Engineer: An arginine followed directly by two glutamates stands out in one loop of our target, a protein-tyrosine-phosphatase from Eubacteriales. The binder is an antibody Fv.

Target sequence: MLNILFICHGNICRSTMAEFMFRNMVRKAGREKDFLVESAATSREEIGNDIHPGTKKKLQENDVPYERHYARQMSRTDYNKFDYLIGMDDANVRNIIRIAGGDPEKKTAASDN

Starting binder: VH: QVQLQQPGTDLVKPGASVKLSCKASGYTYTFEAVHWVKQRPGQGLEWIGNIFTRSDRINQNEKFKNKATLTVDKSSSTAYMHLSSLTSEDSAVYYCAILDPVDEYWGQGTTLTVSS VL: DIVMTQSQKFMSTSVGDRVSVTCKASQNVRKVVAWYQQKPGQSPKALIYSASDRQSGVPDRFTGSGSGTDFTLTISDVQSEDLTEYFCEQYNKNKHTFGGGTKLEIK

The predicted pose of the binder on its target:
């Protein structure tokens, strides 16, 4: 099983989009049991909020299923739980590394958008 | 290093208004939100509200809806809280804070005394 | 509005002991809870976020637990500097509520 965490600032837009799009891709490939896919925030300012309405609209337009989401903070323990931690931009990657206390296993990357 | 600078004390009369300041210094990036917290002597912490520095979005404790008004002056990196119609119940220490997992900062607090 | 209740305002303990401070939410806040320490005359300091995650620089003797409505801050091997006041906070959906506080005192 491969564990993937998508991270953005608030965990209501970009990282939720990535989570649900990736989950849909693995479902269509019949590979749901091979992956754990989650998302998280680098800040506490949107914690507990659902997917942003604009993001829901984009997911709907692309026929990507989604579910009720509760934005959550990334924790230091997420570094050990996940095999890859993917920031939505370079600032996200820097904050992932600060929260984790480093990146010794080189698990972090930025999404190329 | 980020510091949140607040005046140490302020003394005002009942019925007046006051504008408390919280000046940020030493930062290289705009922080997300500034929080305001009240603490009466010998009592606990009470969240007043926050203001998002980029969007000016405000979230506020309903208890303070008609008491406190939050603003930000981006050019001076200063957050403000205006307290109106002061009574002795408004006598407290008022903190400003940034509350993120990696960027937690608190002002020293302003001691407001409302006395006749 | 979500009320956070710390039913014990004072607790007695000794250096080296293990003590648990409790906090109850009036409704389900999942794990969206923080714990703060405040020494006399000082600003609060965050210890725990997301119910169980330690803030950077916080000693391992501080642990947080719970989800839903019941939350606990446990201090193992209590030190003299830990004999001060502790507050829980819920911060769900852009709203913040503090508990009333619990003061740890020497027995």
């Amino acid at each position: 099983m491969l564990n993937i965490l998508f991270i953005c600032h608030g965990n209501i837009c970009r990282s939720t989009m990535a989570e649900f799009m990736f989950r849909n891709m693995v479902r269509k490939a019949g590979r749901e049991k091979d992956f754990l896919v989650e998302s998280a925030a680098t800040s506490r300012e949107e914690i507990g909020n659902d997917i942003h309405p604009g993001t829901k609209k984009k997911l709907q337009e692309n026929d990507v299923p989604y579910e009720r989401h509760y934005a959550r903070q990334m924790s230091r323990t997420d570094y050990n739980k996940f095999d890859y931690l993917i920031g939505m931009d370079d600032a996200n990657v820097r904050n992932i590394i600060r929260i984790a206390g480093g990146d010794p296993e080189k698990k972090t990357a930025a999404s190329d958008n | 290093q980020v510091q949140l600078q607040q005046p140490g004390t302020d003394l005002v009369k009942p019925g007046a208004s006051v504008k408390l300041s919280c000046k940020a210094s030493g930062y290289t990036y705009t922080f997300e939100a500034v929080h305001w917290v009240k603490q009466r002597p010998g009592q606990g912490l009470e969240w007043i509200g926050n203001i998002f520095t980029r969007s000016d979005r405000i979230n506020q404790n309903e208890k303070f809806k008609n008491k406190a008004t939050l603003t930000v002056d981006k050019s001076s990196s200063t957050a403000y809280m205006h307290l109106s119609s002061l009574t002795s119940e408004d006598s407290a220490v008022y903190y400003c804070a940034i509350l993120d997992p990696v960027d937690e900062y608190w002002g020293q607090g302003t001691t407001l005394t409302v006395s006749s | 509005d979500i009320v956070m209740t710390q039913s014990q305002k004072f607790m007695s303990t000794s250096v080296g002991d293990r003590v648990s401070v409790t906090c109850k939410a009036s409704q389900n806040v999942r794990k969206v809870v923080a714990w703060y320490q405040q020494k006399p005359g000082q600003s609060p300091k965050a210890l725990i976020y997301s119910a169980s995650d330690r803030q950077s620089g916080v000693p391992d003797r501080f642990t947080g637990s719970g989800s839903g409505t019941d939350f606990t801050l446990t201090i193992s091997d209590v030190q003299s500097e830990d004999l001060t006041e502790y507050f829980c906070e819920q911060y769900n959906k852009n709203k913040h509520t503090f508990g009333g506080g619990t003061k740890l005192e020497i027995k």

Analyst: All structures and binding effects here are inferred by computation, not observed. Numbering runs sequentially along each chain. H: and L: mark the binder's heavy and light chains, and unprefixed residues are the target's. The parent is the best design so far.

Engineer: What does L:p.Asn92Leu do in CDR-L3?

Analyst: The starting design has no reliable placement on the target, so L:Asn92 has no known partners. The substitution is predicted to impair binding. The variant cannot be placed reliably either, so contacts offer no explanation.

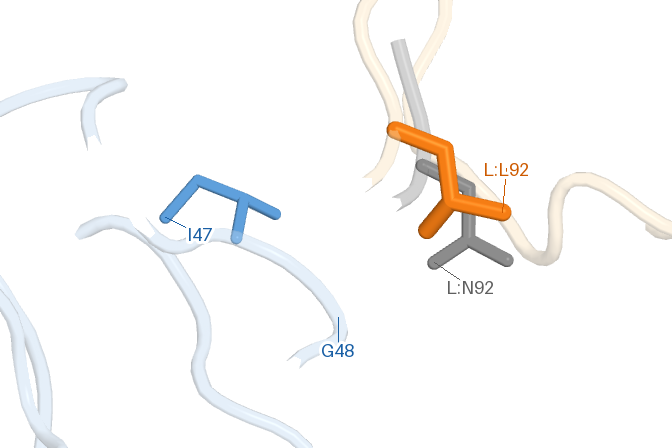
L:p.Asn92Leu near Ile47 and Gly48, with the old side chain gray, the new one orange and target residues blue. Dashes in these pictures mark polar contacts in a single prediction; some don't hold up in repeat predictions, and the text doesn't count them.

Engineer: And L:p.Asp53Glu in CDR-L2, also without known partners?

Analyst: The modelled interaction gets much stronger, and this becomes the parent. The Fv now has a defined position, with L:Glu53 lying against Ser75 and Thr77 and hydrogen bonding to them. The charge is unchanged, so the extra methylene probably lets the carboxylate reach their hydroxyls.

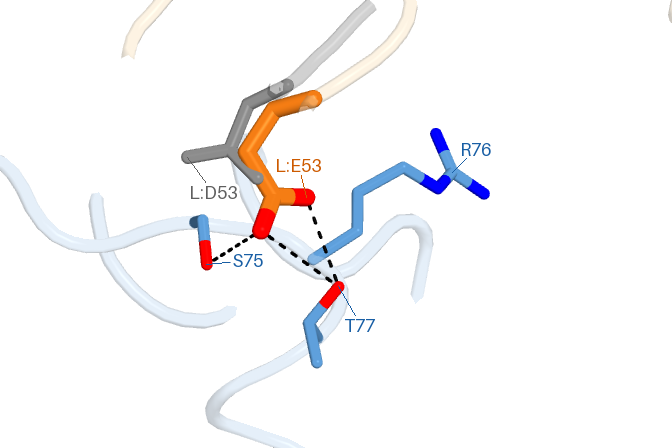
L:p.Asp53Glu with Ser75, Arg76 and Thr77.

Engineer: What about H:p.Arg57Leu + H:p.Pro101Val?

Analyst: H:Arg57 in CDR-H2 forms salt bridges with Glu45 and Glu46, while H:Pro101 in CDR-H3 rests against Gln73. The pair is expected to reduce affinity sharply, and the docking becomes uncertain. Leucine cannot pair with the glutamates, and valine loosens the backbone, but their effects cannot be separated.

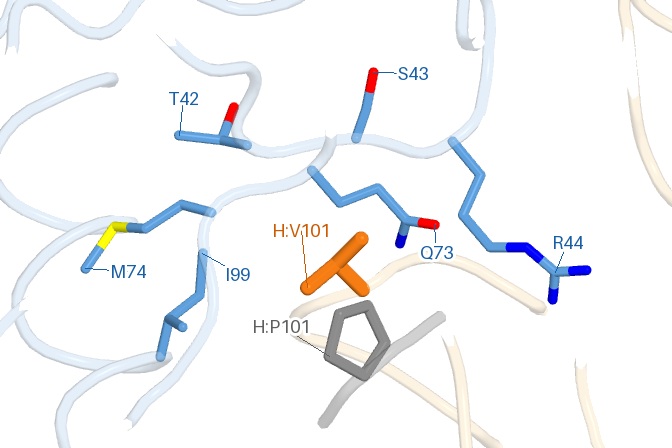
H:p.Pro101Val with nearby target residues, including Thr42, Gln73 and Ile99.

Engineer: How does L:p.His96Asn fare?

Analyst: L:His96 in CDR-L3 makes no lasting contact with the target. Replacing it is predicted to improve binding greatly, giving a new parent. The asparagine has no steady partner either, but H:Phe52 gains contact with Arg44. The smaller side chain may let neighboring loops settle differently, though that is an inference.

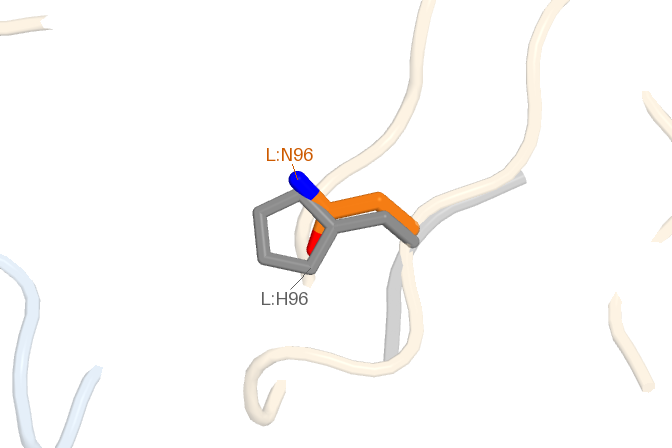
L:p.His96Asn, with no target residue close enough to draw.

Engineer: Next is L:p.Tyr49Phe + L:p.Asn94Val. What do those residues touch?

Analyst: Framework residue L:Tyr49 lies against Ser75 and hydrogen bonds to the Arg76 backbone. L:Asn94 in CDR-L3 hydrogen bonds to the backbone of Arg44 and Glu45. The modelled interaction gets far weaker, with no dependable placement. Both substitutions remove hydrogen-bonding groups, and either could be responsible.

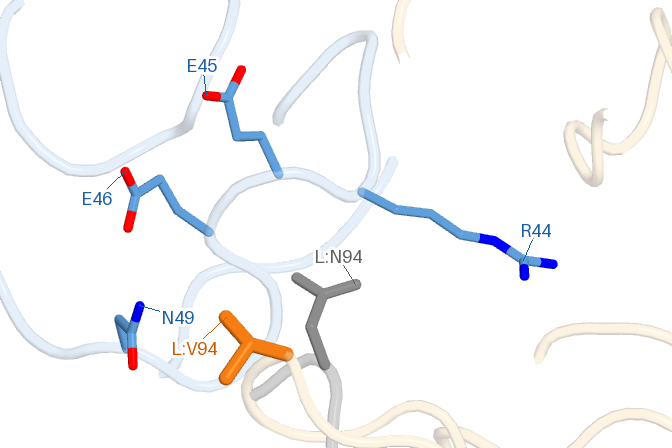
L:p.Asn94Val overlaid on the parent's pose, near Arg44, Glu45, Glu46 and Asn49.

Engineer: H:Phe52 in CDR-H2 leans on Arg44 and Glu45. What happens with H:p.Phe52Tyr?

Analyst: Predicted binding is essentially unchanged, so the parent stays. Tyrosine keeps the Glu45 contact but not the one with Arg44. An aromatic ring seems to serve with or without the hydroxyl, which finds no hydrogen bond to the target.

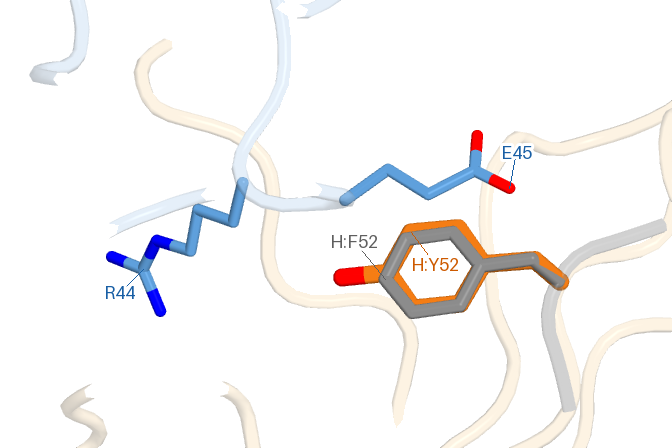
H:p.Phe52Tyr beside Arg44 and Glu45.

Engineer: And H:p.Arg54Tyr + L:p.Ser56Asn?

Analyst: H:Arg54 in CDR-H2 sits against His9, and L:Ser56 in CDR-L2 only grazes Arg76. Together the substitutions are expected to reduce affinity. H:Tyr54 still meets His9, and L:Asn56 hydrogen bonds to Arg76, while L:Tyr49 loses its bond to that residue's backbone. This exchange does not clearly explain the decline or single out either substitution.

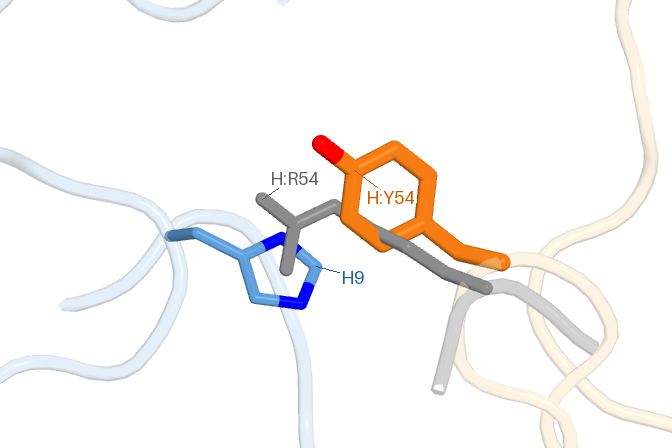
H:p.Arg54Tyr beside His9.

Engineer: L:Arg30 in CDR-L1 lies against Tyr70. What does L:p.Arg30Trp give?

Analyst: A weaker modelled interaction. Tryptophan keeps the Tyr70 contact, and the L:Tyr49 bond to Arg76 disappears. A flexible, charged side chain may suit this spot better than a rigid ring, although the contacts do not establish that.

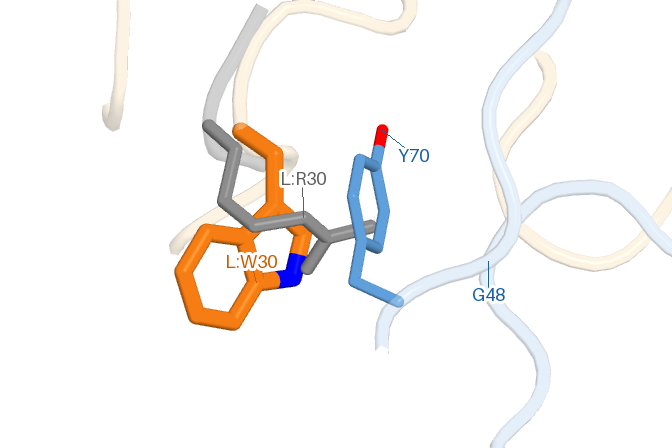
L:p.Arg30Trp with Gly48 and Tyr70.

Engineer: How about H:p.Glu32Leu + L:p.Arg30Tyr?

Analyst: H:Glu32 in CDR-H1 touches Ser43, and L:Arg30 again starts against Tyr70. This step is predicted to impair binding severely. L:Tyr30 keeps its contact and adds a hydrogen bond to Tyr70, but H:Leu32 has no steady partner. Losing an acid near the target's arginines could matter, as could putting another ring at L:30.

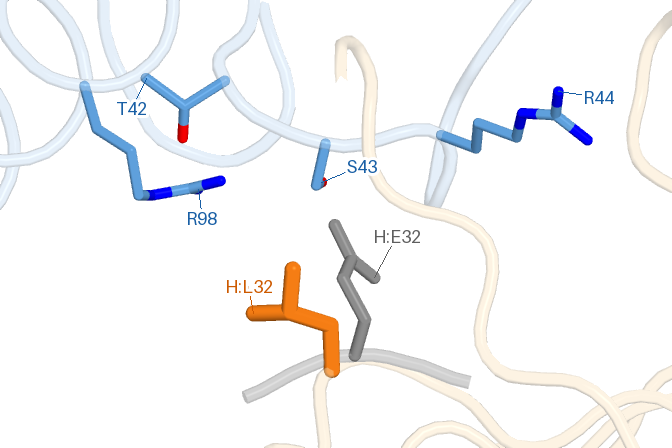
H:p.Glu32Leu with Thr42, Ser43, Arg44 and Arg98.

Engineer: What does L:p.Asn94Arg do at the position that bonds to the Arg44 and Glu45 backbone?

Analyst: Expected affinity falls steeply. The arginine forms a salt bridge with Glu46, but the Fv shifts. L:Tyr36 and L:Glu89 engage Arg44 and L:Lys93 meets Asn49, while H:Glu32 leaves Ser43, H:Phe52 leaves Arg44, and H:Ser55 loses its hydrogen bond to Glu45. The short amide probably sets the loop's position in a way the new contacts cannot replace.

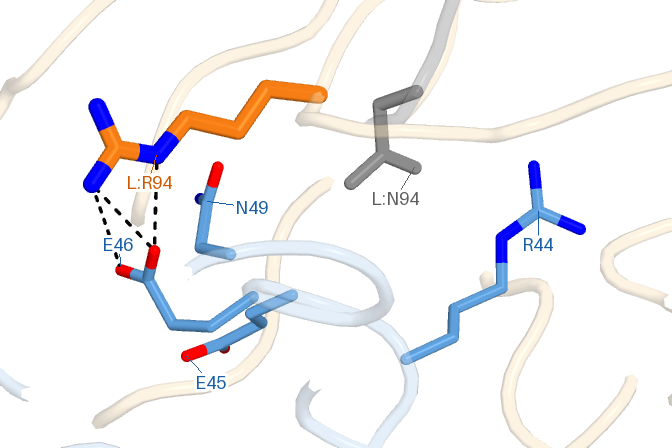
L:p.Asn94Arg with Arg44, Glu45, Glu46 and Asn49.

Engineer: H:Val102 in CDR-H3 nestles against Arg98 and Ile99. And H:p.Val102Tyr?

Analyst: The modelled interaction holds about level, and the parent is retained. Tyrosine keeps those contacts, adds Asn95, and hydrogen bonds to Asn95 and the Thr42 backbone. L:Tyr49 also reaches Gln73. However, H:Asp100 loses its salt bridge with Arg98, which may cancel the gains.

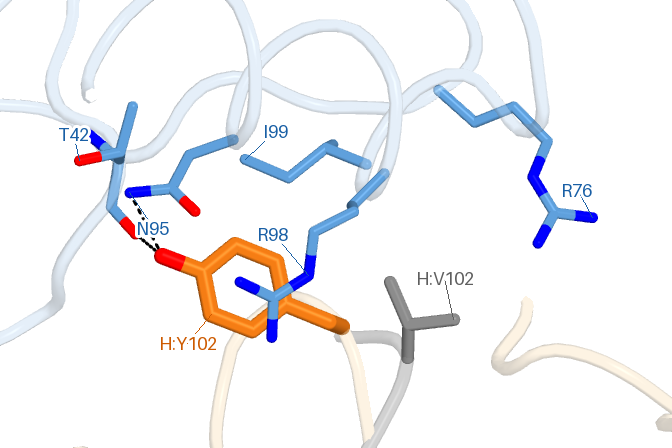
H:p.Val102Tyr with Thr42, Asn95, Arg98 and Ile99.

Engineer: What about L:p.Val29Ile, at a CDR-L1 position with no lasting target contact?

Analyst: It is predicted to leave binding much as it was, and is not carried forward. Isoleucine also stays clear of the target. The L:Tyr49 bond to Arg76 drops out here too, suggesting that this bond matters little by itself.

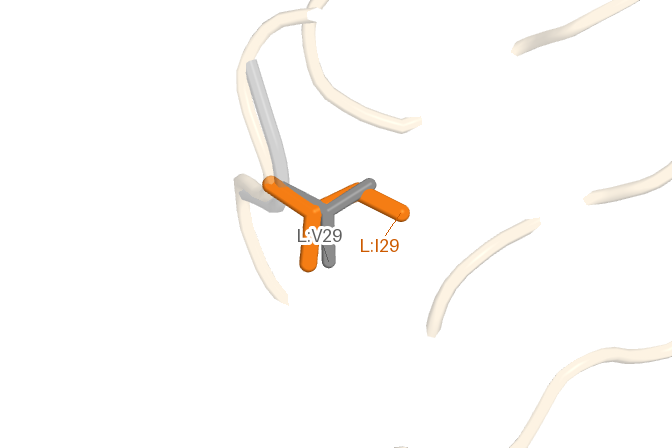
L:p.Val29Ile, with no target residue close enough to draw.

Engineer: In the current parent, H:Arg57 pairs with Glu46. What follows from H:p.Arg57Ile?

Analyst: This substitution is expected to reduce affinity drastically, and no credible docking remains. A purely hydrophobic side chain gives the carboxylates no partner, which may also explain the earlier result with leucine.

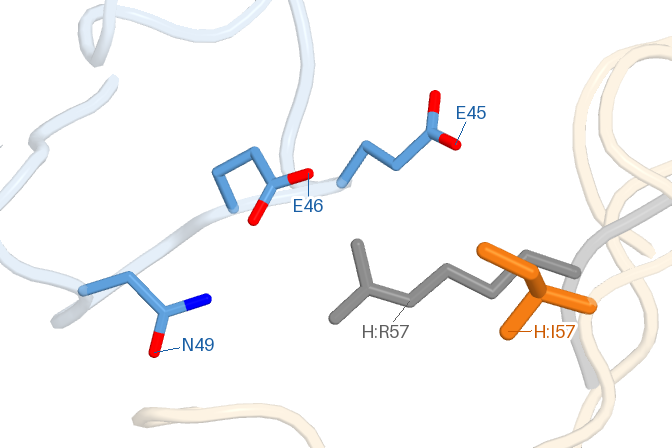
H:p.Arg57Ile overlaid on the parent's pose, near Glu45, Glu46 and Asn49.

Engineer: And H:p.Phe52Arg + L:p.Ser56Gln?

Analyst: The phenylalanine lies along Arg44 and Glu45, and the serine brushes Arg76. The modelled interaction gets much weaker. H:Arg52 forms a salt bridge with Glu45, while L:Gln56 has no steady partner. New contacts arise with Ser43, Arg44 and Gln73, but H:Glu32 leaves Ser43, H:Ser55 releases Glu45 and H:Asp100 releases Arg98. A positive charge beside Arg44 may unsettle the interface, though the glutamine could contribute.

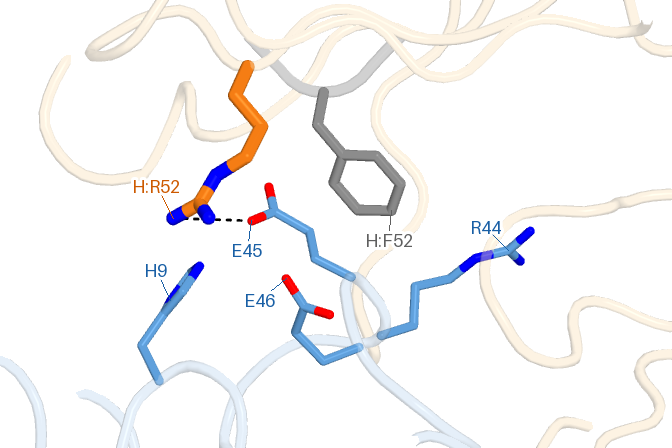
H:p.Phe52Arg with His9, Arg44, Glu45 and Glu46.

Engineer: How does L:p.Asn94Ser compare with the asparagine that holds the Arg44 and Glu45 backbone?

Analyst: It is predicted to impair binding heavily. Serine bonds to the Glu45 backbone and Asn49 but lets go of Arg44, and the Fv shifts. H:Ala33, H:His35 and H:Asn50 now meet Glu45, while H:Glu32, H:Phe52 and H:Ser55 lose the same contacts as with arginine. Polarity alone seems insufficient, and the amide's particular geometry probably matters.

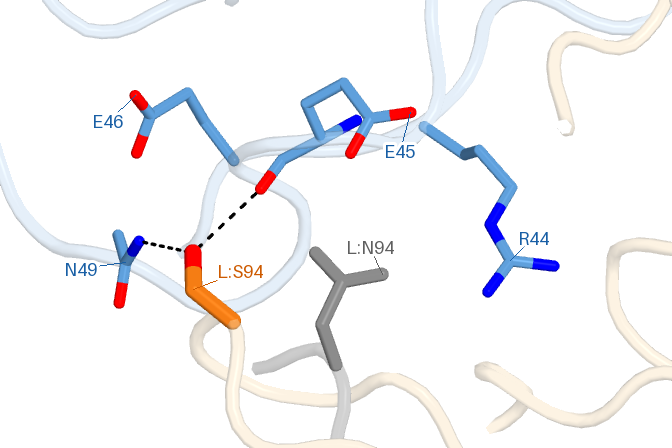
L:p.Asn94Ser with Arg44, Glu45, Glu46 and Asn49.

Engineer: What about H:p.Arg57Thr, at the salt bridge with Glu46?

Analyst: Expected affinity hardly moves, and the parent stays. Threonine hydrogen bonds to Glu45 instead, and the L:Tyr49 bond to Arg76 is again absent. Since threonine is branched like isoleucine, this position probably needs a polar partner for the glutamates, but not necessarily a charge.

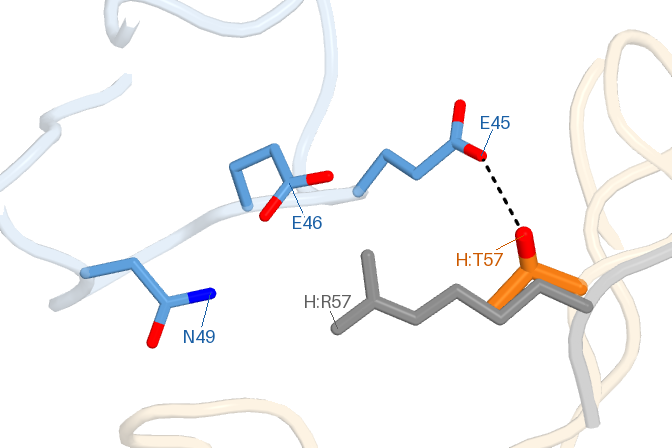
H:p.Arg57Thr with Glu45, Glu46 and Asn49.

Engineer: What does H:p.Pro101Leu + L:p.Lys31Glu do?

Analyst: The proline rests against Gln73, and L:Lys31 in CDR-L1 has no steady partner. The pair is predicted to improve binding and becomes the parent. H:Leu101 fits against Thr42, Asn95, Arg98 and Ile99, and its backbone hydrogen bonds to Gln73, which H:Val102 now touches too. L:Glu31 just skims Arg72, and L:Tyr49 loses its Arg76 bond. Leucine plausibly fills space and frees a backbone NH that proline lacks, while glutamate may suit the nearby positive charge. Neither is tested alone, so the credit cannot be divided.

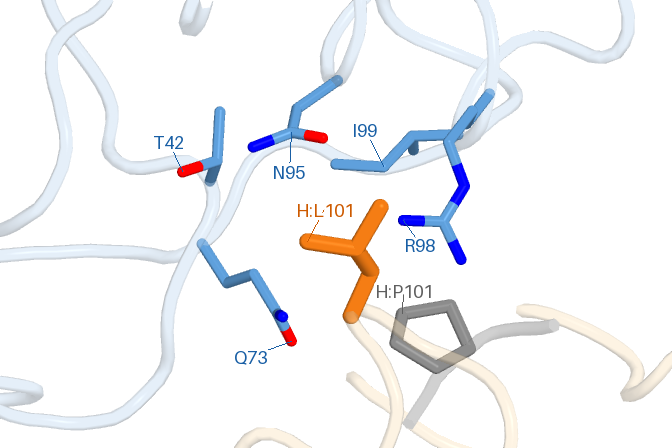
H:p.Pro101Leu with Thr42, Gln73, Asn95, Arg98 and Ile99, the old binder overlaid on the new pose.

Engineer: H:Tyr29 in CDR-H1 has no lasting target contact. What comes of H:p.Tyr29Phe?

Analyst: The modelled interaction gets far weaker. Phenylalanine has no steady partner either, but CDR-H3 changes its contacts. H:Asp103 gains a salt bridge with Arg98, H:Leu99 leaves Arg44, and H:Leu101 loses Asn95 and its bond to Gln73. The hydroxyl may help support the binding loops from within the Fv.

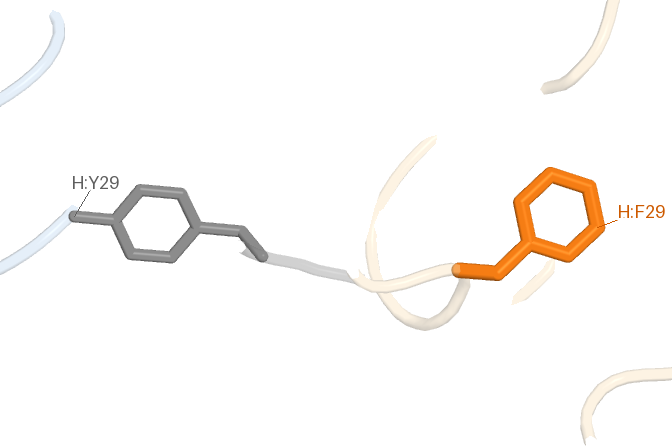
H:p.Tyr29Phe, the old binder overlaid on the new pose, with no target residue close enough to draw.

Engineer: Which design is best overall?

Analyst: The one carrying L:p.Asp53Glu + L:p.His96Asn + H:p.Pro101Leu + L:p.Lys31Glu. It is predicted to bind far better than the start, with a confidently modelled interface.

Its sequence: VH: QVQLQQPGTDLVKPGASVKLSCKASGYTYTFEAVHWVKQRPGQGLEWIGNIFTRSDRINQNEKFKNKATLTVDKSSSTAYMHLSSLTSEDSAVYYCAILDLVDEYWGQGTTLTVSS VL: DIVMTQSQKFMSTSVGDRVSVTCKASQNVREVVAWYQQKPGQSPKALIYSASERQSGVPDRFTGSGSGTDFTLTISDVQSEDLTEYFCEQYNKNKNTFGGGTKLEIK

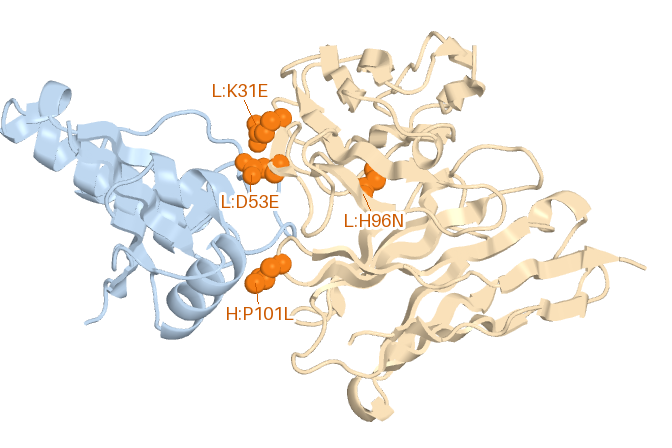
The final complex, with the target pale blue, the binder pale orange and side chains that differ from the start as orange spheres.

Engineer: So what does this target want from a binder?

Analyst: Around Arg44 and the neighboring glutamates, the predictions favor asparagine at L:94 to hold the backbone, an aromatic ring at H:52, and a polar partner at H:57, either arginine or threonine. H:Leu99 and L:Tyr91 also flank Arg44, though neither is varied. At Ser75 and Thr77, they favor the reach of glutamate at L:53. Toward Arg98 and Ile99, they favor leucine at H:101, tested only alongside L:Glu31, with H:Asp100 supplying a salt bridge. Away from direct contact, they favor L:Asn96 and H:Tyr29.

They argue against hydrophobic side chains at H:57, replacing L:Asn94, tryptophan at L:30 and removing the H:Tyr29 hydroxyl. They also warn against adding a salt bridge or hydrogen bond at the cost of the contacts that already hold the Arg44 loop.